The target was a phasin family protein from Bradyrhizobium, possibly a single domain of it. Its binding site was a mostly helical surface with a short loop, mixing hydrophobic side chains with polar and charged ones.

Target sequence: MKNQMVEVPRDVRELVAKTIDQTEKAFSFFFQQASLALPPSGDLALSFAEQNVATALEYARKLTAAHDMQEVVALQGDFLRKQIEHASKFMREFTPKP

Starting binder, an antibody Fv: VH: QVQLQQSGPRLVRPSQTLSLTCAISGDSVSNPFAHWSWIRQSPSRGLEWLGRTGKSYFRPNEYAVSVKSRITVNPDTSRNQFTLQLNSVTPEDTALYYCARFKLKQRGSYFDYWGQGTLVTVSS VL: QSALTQPASVSGSPGQSITISCTGTSSDIGYSNGVTWYQQHPDKAPKVLLYYVNIRISGVSSRFSGSKSGNTASLTISGLQAEDQADYHCSSITGSRTVVFGGGTKLTVL

Predicted complex (target, then binder):
Amino acid sequence: MKNQMVEVPRDVRELVAKTIDQTEKAFSFFFQQASLALPPSGDLALSFAEQNVATALEYARKLTAAHDMQEVVALQGDFLRKQIEHASKFMREFTPKP
Amino acid sequence: QVQLQQSGPRLVRPSQTLSLTCAISGDSVSNPFAHWSWIRQSPSRGLEWLGRTGKSYFRPNEYAVSVKSRITVNPDTSRNQFTLQLNSVTPEDTALYYCARFKLKQRGSYFDYWGQGTLVTVSS
Amino acid sequence: QSALTQPASVSGSPGQSITISCTGTSSDIGYSNGVTWYQQHPDKAPKVLLYYVNIRISGVSSRFSGSKSGNTASLTISGLQAEDQADYHCSSITGSRTVVFGGGTKLTVL
């Protein structure tokens, strides 16, 4: 049986979307300032932080458009998979080759 | 294995736009731990870094001061490639053009994979 | 004009040691640990030898070594071999996160 999820009112969805957009702008400014303040050796860690924030914002946007619980569960699984993948890639680049 | 395959015209007339494409296999143009760059080489100037894609969609591309007013580098995630557009070319833009991956490392970053090179001649 | 200055050419006999210098401003190279050396044979793309001043890429001979003092980085090739005949380029990651290259050095093995 399909679970019926209560639709979020349009005004609430628009407010949440606006909040996500403002958060993205704030992080864009933060990362630009951080890159000016950090030496180039910090670029790997900074790129990891940027990727994590970008993935979280993408997930938040997709959640505001979800129609049922099955879609929410799928989005959560996809988010977790991406986070594990990004962490694995970061560790390989951070750790010297044997 | 990462491979970079270049394409584009080899002859461009002065004042026109030089456009080159670099197709990526074995990696993603969206890889957050790499920057995708254009570098050119001429006998008179040696290797010259032109610019790169930004570190993420949070930050803008970076370009060399010498070409900053004329250059655009664009990633294309759907085709897994990136492009160079250099406007208003002159014969001084004649060079061997490379695309390259700038690999981010904790201690120093470098260009580990290069395209095959495209010799572009700017003349009438 | 290249941001980093290298000698245009250097020569040596097999078995000798040679050194290629790479000099720039404090902002281009003096404060940078992101100094990289590339080897380029004719009609080929550059290949990285050393990065972070003196870290060899896996598979690069220990005959290649690097150093930096003040505004000058150096590549030293000991036990010179015929196969070392190539162009050598230094690069640096500047404080503004741009990349600058030297003008290149042609190494001739006599």

Every structure and binding effect here was inferred by computation, not observed in an experiment. Binder residues carry H: or L: for the heavy or light chain, target residues have no prefix, and numbering is sequential along each chain.

## Variant 1: H:Tyr57Pro

The H:Tyr57Pro form was predicted to grip the target far more tightly than the starting design, and it became the current lead. In CDR-H2, tyrosine had rested against target Glu24 and Ala54. Proline kept only Glu24, which neighbouring H:Phe58 now also reached, while H:Ser56 lost its hydrogen bond to Glu50. Proline restricts the backbone, so the benefit may have come from a better-shaped loop.

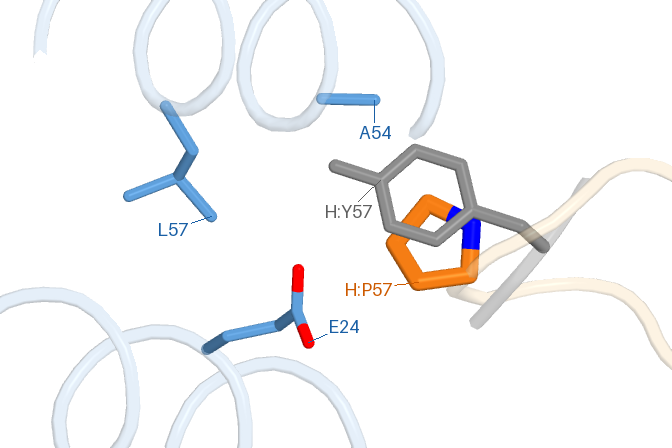
H:Tyr57Pro, with the old side chain gray, the new one orange, and target Glu24, Ala54 and Leu57 blue. Each close-up shows one of several predicted models, with close polar atoms joined by dashes; some don't hold up in repeat predictions, and the text doesn't count them.

## Variant 2: H:Pro32Asn

The prediction for H:Pro32Asn was a setback, and the lead stood. Like proline, asparagine at this CDR-H1 position touched Gln51 and made a backbone hydrogen bond to Ser47. It added nothing new, and H:Lys103 lost its packing against Glu93, which may have contributed.

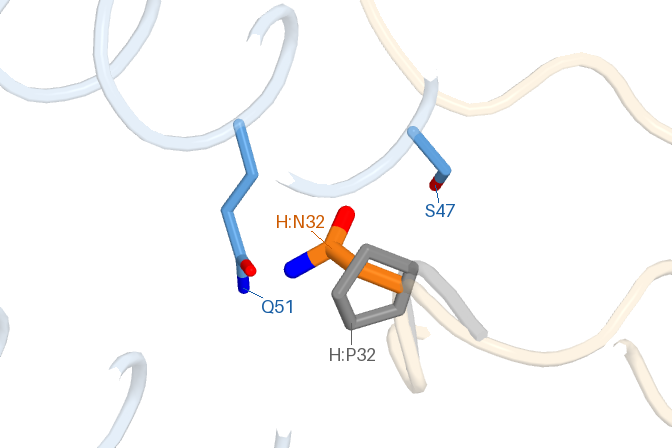
H:Pro32Asn beside target Ser47 and Gln51.

## Variant 3: H:Pro57Tyr and H:Phe111Ile

H:Pro57Tyr with H:Phe111Ile rendered the modelled binder far less potent, and neither change was kept. Tyrosine still met Glu24, but H:Phe58 no longer did, and L:Arg97 lost its packing against Pro40 and Asp43. Position H:111 had no stable target contact in either form. The result agreed with variant 1 in favoring proline, although isoleucine may have added its own cost.

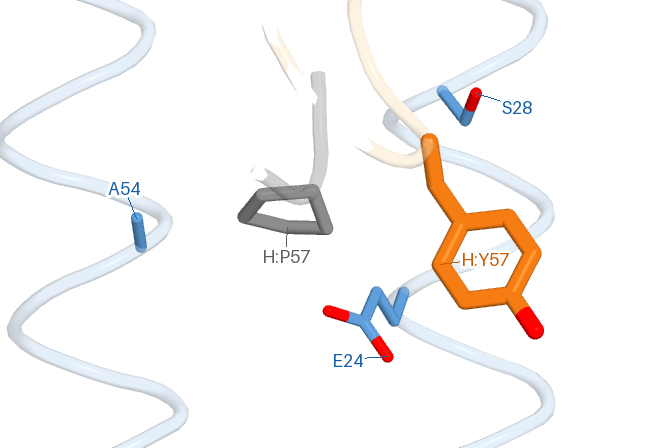
H:Pro57Tyr near target Glu24, Ser28 and Ala54.

## Variant 4: H:Pro32Asn and L:Ile29Val

According to the prediction, H:Pro32Asn with L:Ile29Val bound better than the current lead, and both were carried forward. This time asparagine added hydrogen bonds to Ser47, and H:Pro57 reached Ala54, though H:Lys103 again lost packing against Glu93. Neither residue at L:29 steadily touched the target. Since asparagine alone had been a setback, valine may have helped indirectly.

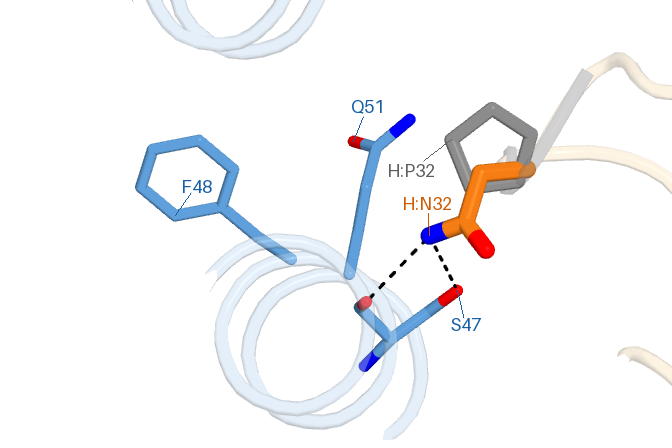
H:Pro32Asn with target Ser47, Phe48 and Gln51.

## Variant 5: H:His35Arg and H:Ser56Lys

For H:His35Arg with H:Ser56Lys, computed binding showed a gain, making this the current lead. Histidine had made no lasting contact, whereas the longer arginine hydrogen-bonded to Ser47. H:Arg59 also gained a hydrogen bond to target Ser35, while H:56 had no regular partner before or after. The new bonds plausibly helped, but neither change was tested alone.

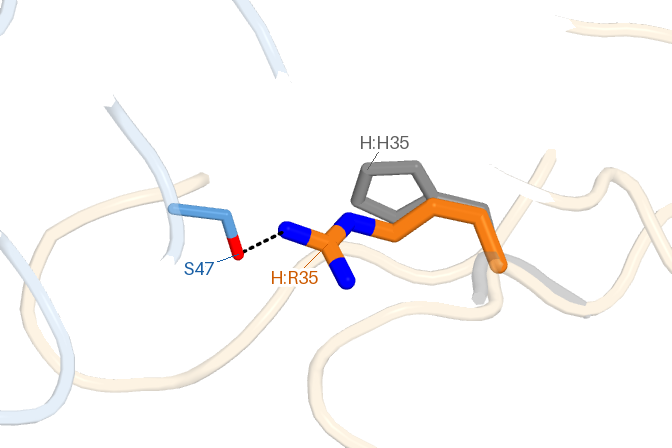
H:His35Arg beside target Ser47.

## Variant 6: H:Pro57Gly and H:Gly108Thr

The H:Pro57Gly and H:Gly108Thr substitutions greatly reduced predicted affinity and were dropped. Proline's packing against Glu24 and Ala54 gave way to backbone hydrogen bonds from H:Gly57 and H:Phe58 to Ser28. Threonine lost the glancing contact of H:Gly108 with Ser41. A flexible glycine may have loosened CDR-H2, though the two effects could not be separated.

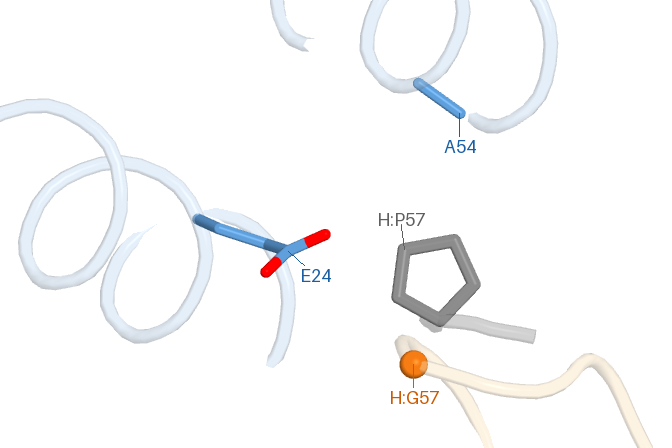
H:Pro57Gly near target Glu24 and Ala54.

## Variant 7: H:Arg59Leu and L:Tyr31Phe

The form carrying H:Arg59Leu and L:Tyr31Phe was predicted to grip far less tightly than the lead. It could not be placed reliably on the target, so its contacts were unknown. In the lead, H:Arg59 hydrogen-bonded to Ser35 and formed a salt bridge with Glu50, while L:Tyr31 lay against Pro40. Leucine's side chain could make neither polar interaction, a plausible cost, but the missing tyrosine hydroxyl may also have mattered.

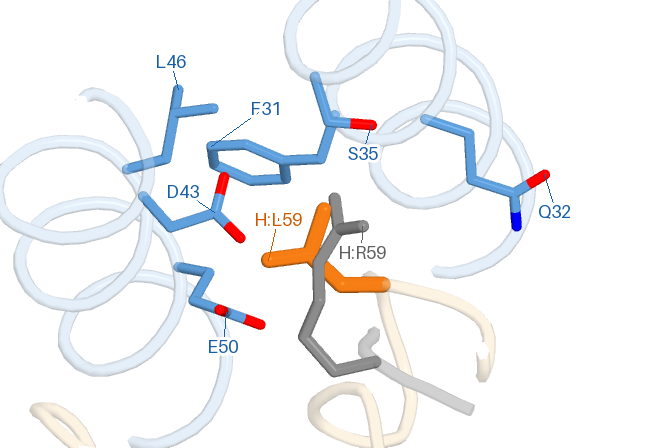
H:Arg59Leu among target residues including Ser35, Asp43 and Glu50.

## Variant 8: H:Phe58Pro and H:Leu104Phe

H:Phe58Pro with H:Leu104Phe was a large predicted setback, and no dependable bound structure emerged. The H:Phe58 ring had nestled among Glu24, Phe27, Ser28, Phe31, Glu50, Val53 and Ala54, and H:Leu104 had touched Leu44. Proline probably could not fill the ring's space, and a bulkier H:104 may have fitted poorly.

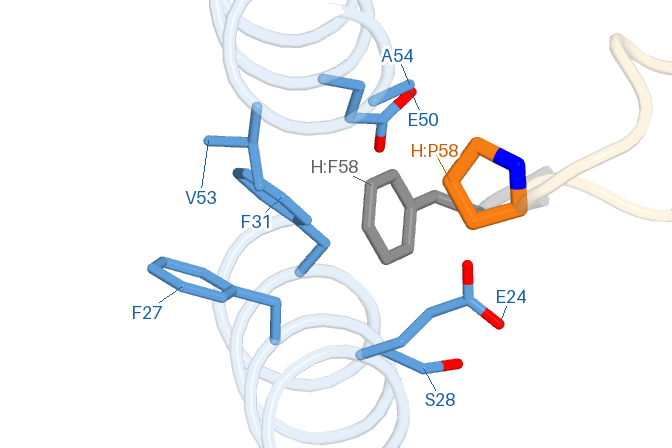
H:Phe58Pro laid onto the lead's pose, near target Phe27, Phe31, Val53 and Ala54.

## Variant 9: H:Phe58Tyr and H:Lys105Trp

H:Phe58Tyr with H:Lys105Trp left the binder far less potent than the lead in the prediction. Tyrosine retained all of phenylalanine's neighbours, while tryptophan exchanged faint contacts with Ser41, Leu44 and Glu93 for packing against target Lys97. These contacts did not explain the loss. Burying a hydroxyl among hydrophobic residues may have been costly, as may accommodating tryptophan.

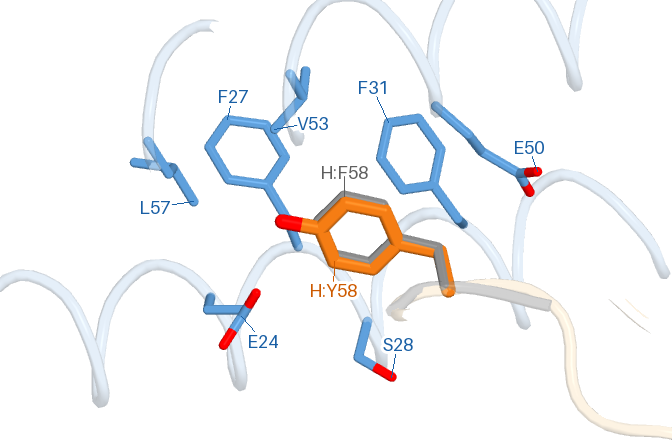
H:Phe58Tyr among target residues including Phe27, Phe31 and Val53.

## Variant 10: H:Asn32Gly and L:Val29Ile

As modelled, H:Asn32Gly with L:Val29Ile bound about as well as the current lead, which stayed in place. Glycine gave up asparagine's side-chain interactions but hydrogen-bonded to Ser47 and Gln51 through its backbone, which apparently sufficed. L:Tyr31 lost contact with Pro40 without an evident penalty.

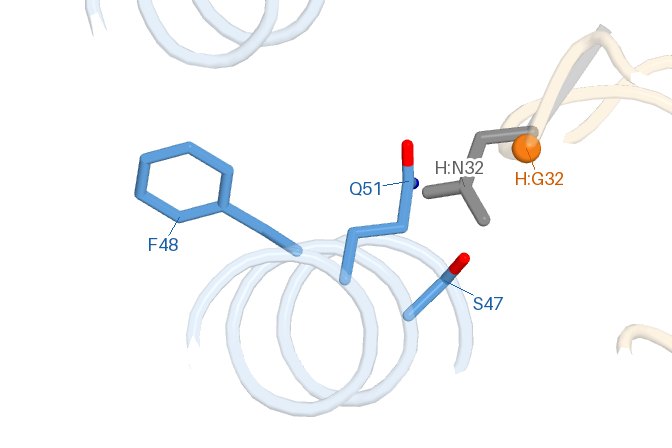
H:Asn32Gly beside target Ser47, Phe48 and Gln51.

## Variant 11: H:Gln106Val and L:Arg97Met

Computed binding for H:Gln106Val with L:Arg97Met showed a loss relative to the lead. Valine preserved glutamine's contact with Phe94. Methionine kept only Pro40, surrendering arginine's salt bridge with Asp43 and its hydrogen bonds to the backbone of Ser35, Leu38 and Pro39. Losing that network seemed the likelier cause, although the pairing left this unproven.

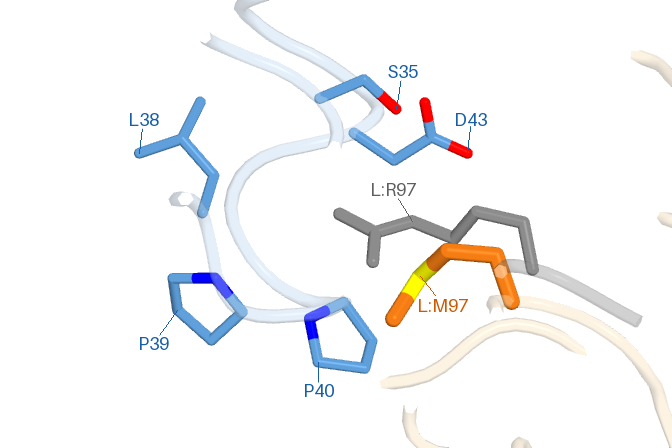
L:Arg97Met with target Ser35, Leu38, Pro39, Pro40 and Asp43.

## Variant 12: H:Pro60Ser

The H:Pro60Ser substitution was roughly neutral for predicted affinity and was not adopted. Neither residue held a stable target contact. H:Asn32 lost some hydrogen bonding to Ser47, again suggesting that not all of those bonds were needed.

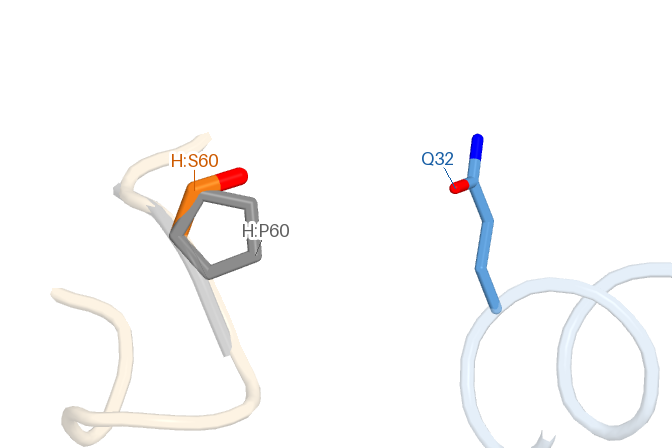
H:Pro60Ser shown with target Gln32.

## Variant 13: H:Leu104Asn

The H:Leu104Asn form was predicted to hold the target far less tightly than the lead. Asparagine still touched Leu44 and added a hydrogen bond to Ser47, but H:Asn32 and H:Arg35 both lost bonds to that serine. The polar side chain probably suited Leu44 less well than leucine and competed with existing partners of Ser47. A new hydrogen bond was therefore no guarantee of a gain.

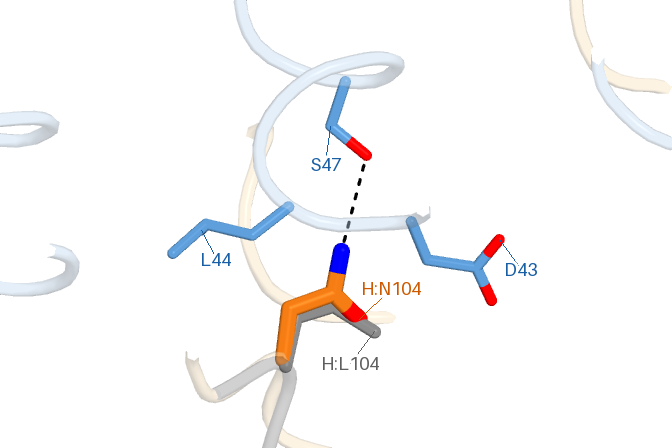
H:Leu104Asn beside target Asp43, Leu44 and Ser47.

## Variant 14: H:Pro57Val and H:Phe58Arg

The computed result for H:Pro57Val with H:Phe58Arg was a severe setback, with no trustworthy placement on the target. The changes removed both the proline against Glu24 and Ala54 and the ring against Phe27, Phe31 and Val53. A charged arginine probably suited that hydrophobic patch poorly, and valine may have altered the loop.

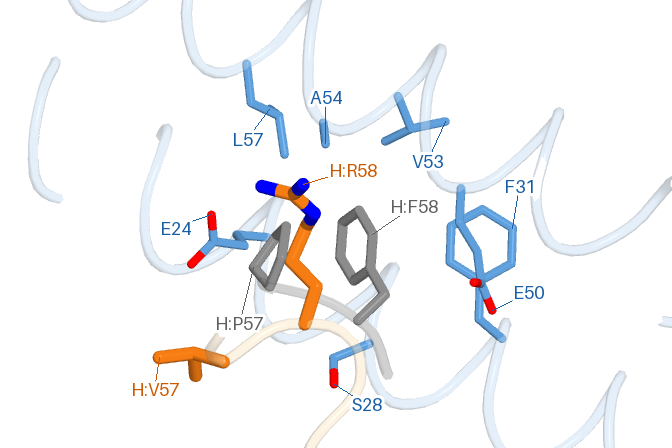
H:Pro57Val and H:Phe58Arg laid onto the lead's pose, near target Glu24, Phe31, Val53 and Ala54.

## Variant 15: H:Asn32Gly

H:Asn32Gly alone made the modelled binder neither clearly more nor less potent, so the lead remained. Backbone hydrogen bonds to Ser47 and Gln51 again stood in for asparagine's contacts. Together with variant 10, this suggested that valine and isoleucine at L:29 were about equivalent when H:32 was glycine.

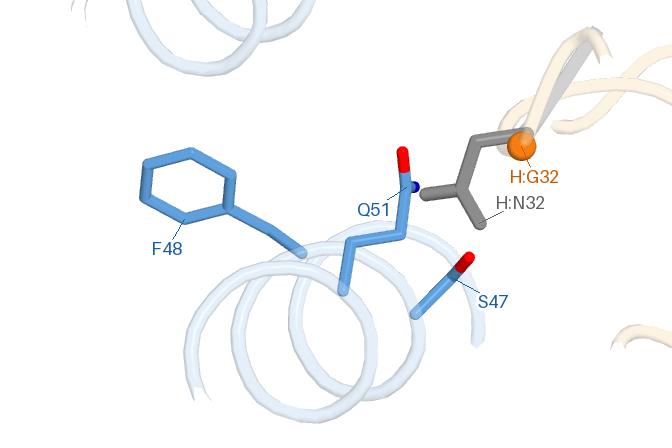
H:Asn32Gly with target Ser47, Phe48 and Gln51.

## Variant 16: H:Phe33Asn and H:Arg59Trp

According to the prediction, H:Phe33Asn with H:Arg59Trp bound far worse than the current lead. Asparagine kept Leu44 and Phe48 but lost phenylalanine's reach to Lys89, Phe90 and Glu93. It hydrogen-bonded to Ser47 while H:Arg35 ceased to, echoing variant 13. Tryptophan lay against Phe31, Ser35, Leu46 and Glu50 without arginine's salt bridge or hydrogen bond. Either change could have been costly.

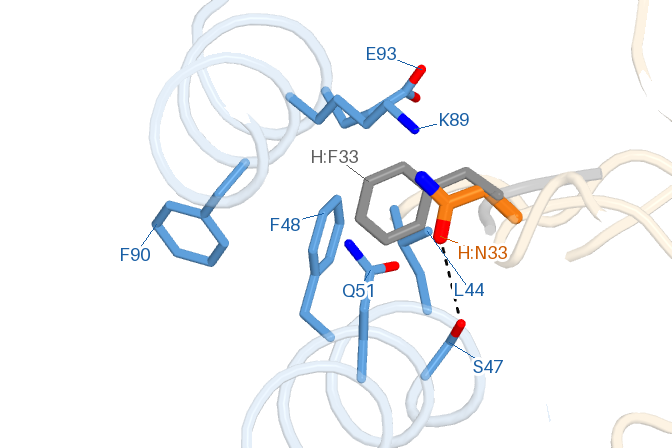
H:Phe33Asn among target residues including Leu44, Ser47, Phe48 and Phe90.

## The resulting design

Variant 5 was the best overall and was predicted to bind far better than the start. It carried H:Pro32Asn, H:His35Arg, H:Ser56Lys, H:Tyr57Pro and L:Ile29Val, and its interface was modelled with confidence.

Final sequence: VH: QVQLQQSGPRLVRPSQTLSLTCAISGDSVSNNFARWSWIRQSPSRGLEWLGRTGKKPFRPNEYAVSVKSRITVNPDTSRNQFTLQLNSVTPEDTALYYCARFKLKQRGSYFDYWGQGTLVTVSS VL: QSALTQPASVSGSPGQSITISCTGTSSDVGYSNGVTWYQQHPDKAPKVLLYYVNIRISGVSSRFSGSKSGNTASLTISGLQAEDQADYHCSSITGSRTVVFGGGTKLTVL

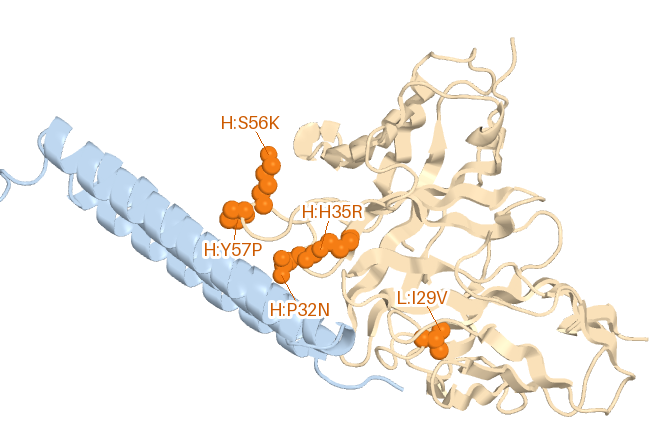
The final complex, with the target pale blue, the binder pale orange, and side chains that differ from the start as orange spheres.

## What the predictions favored

The predictions favored phenylalanine on two hydrophobic patches: H:Phe58 against target Phe27, Phe31 and Val53, and H:Phe33 against Leu44, Phe48 and Phe90. Around them they favored arginines, with H:Arg59 paired with Glu50, H:Arg35 reaching Ser47, and L:Arg97 holding Asp43 and the nearby loop backbone. These preferences all rested on paired changes. Single changes gave firmer support to a rigid proline at H:57 and a hydrophobic leucine at H:104.

There was room for asparagine or glycine at H:32, and for proline or serine at H:60. The predictions argued against replacing the phenylalanines or H:Pro57, removing the arginines that met acidic residues, and crowding Ser47 with polar side chains at the expense of hydrophobic packing.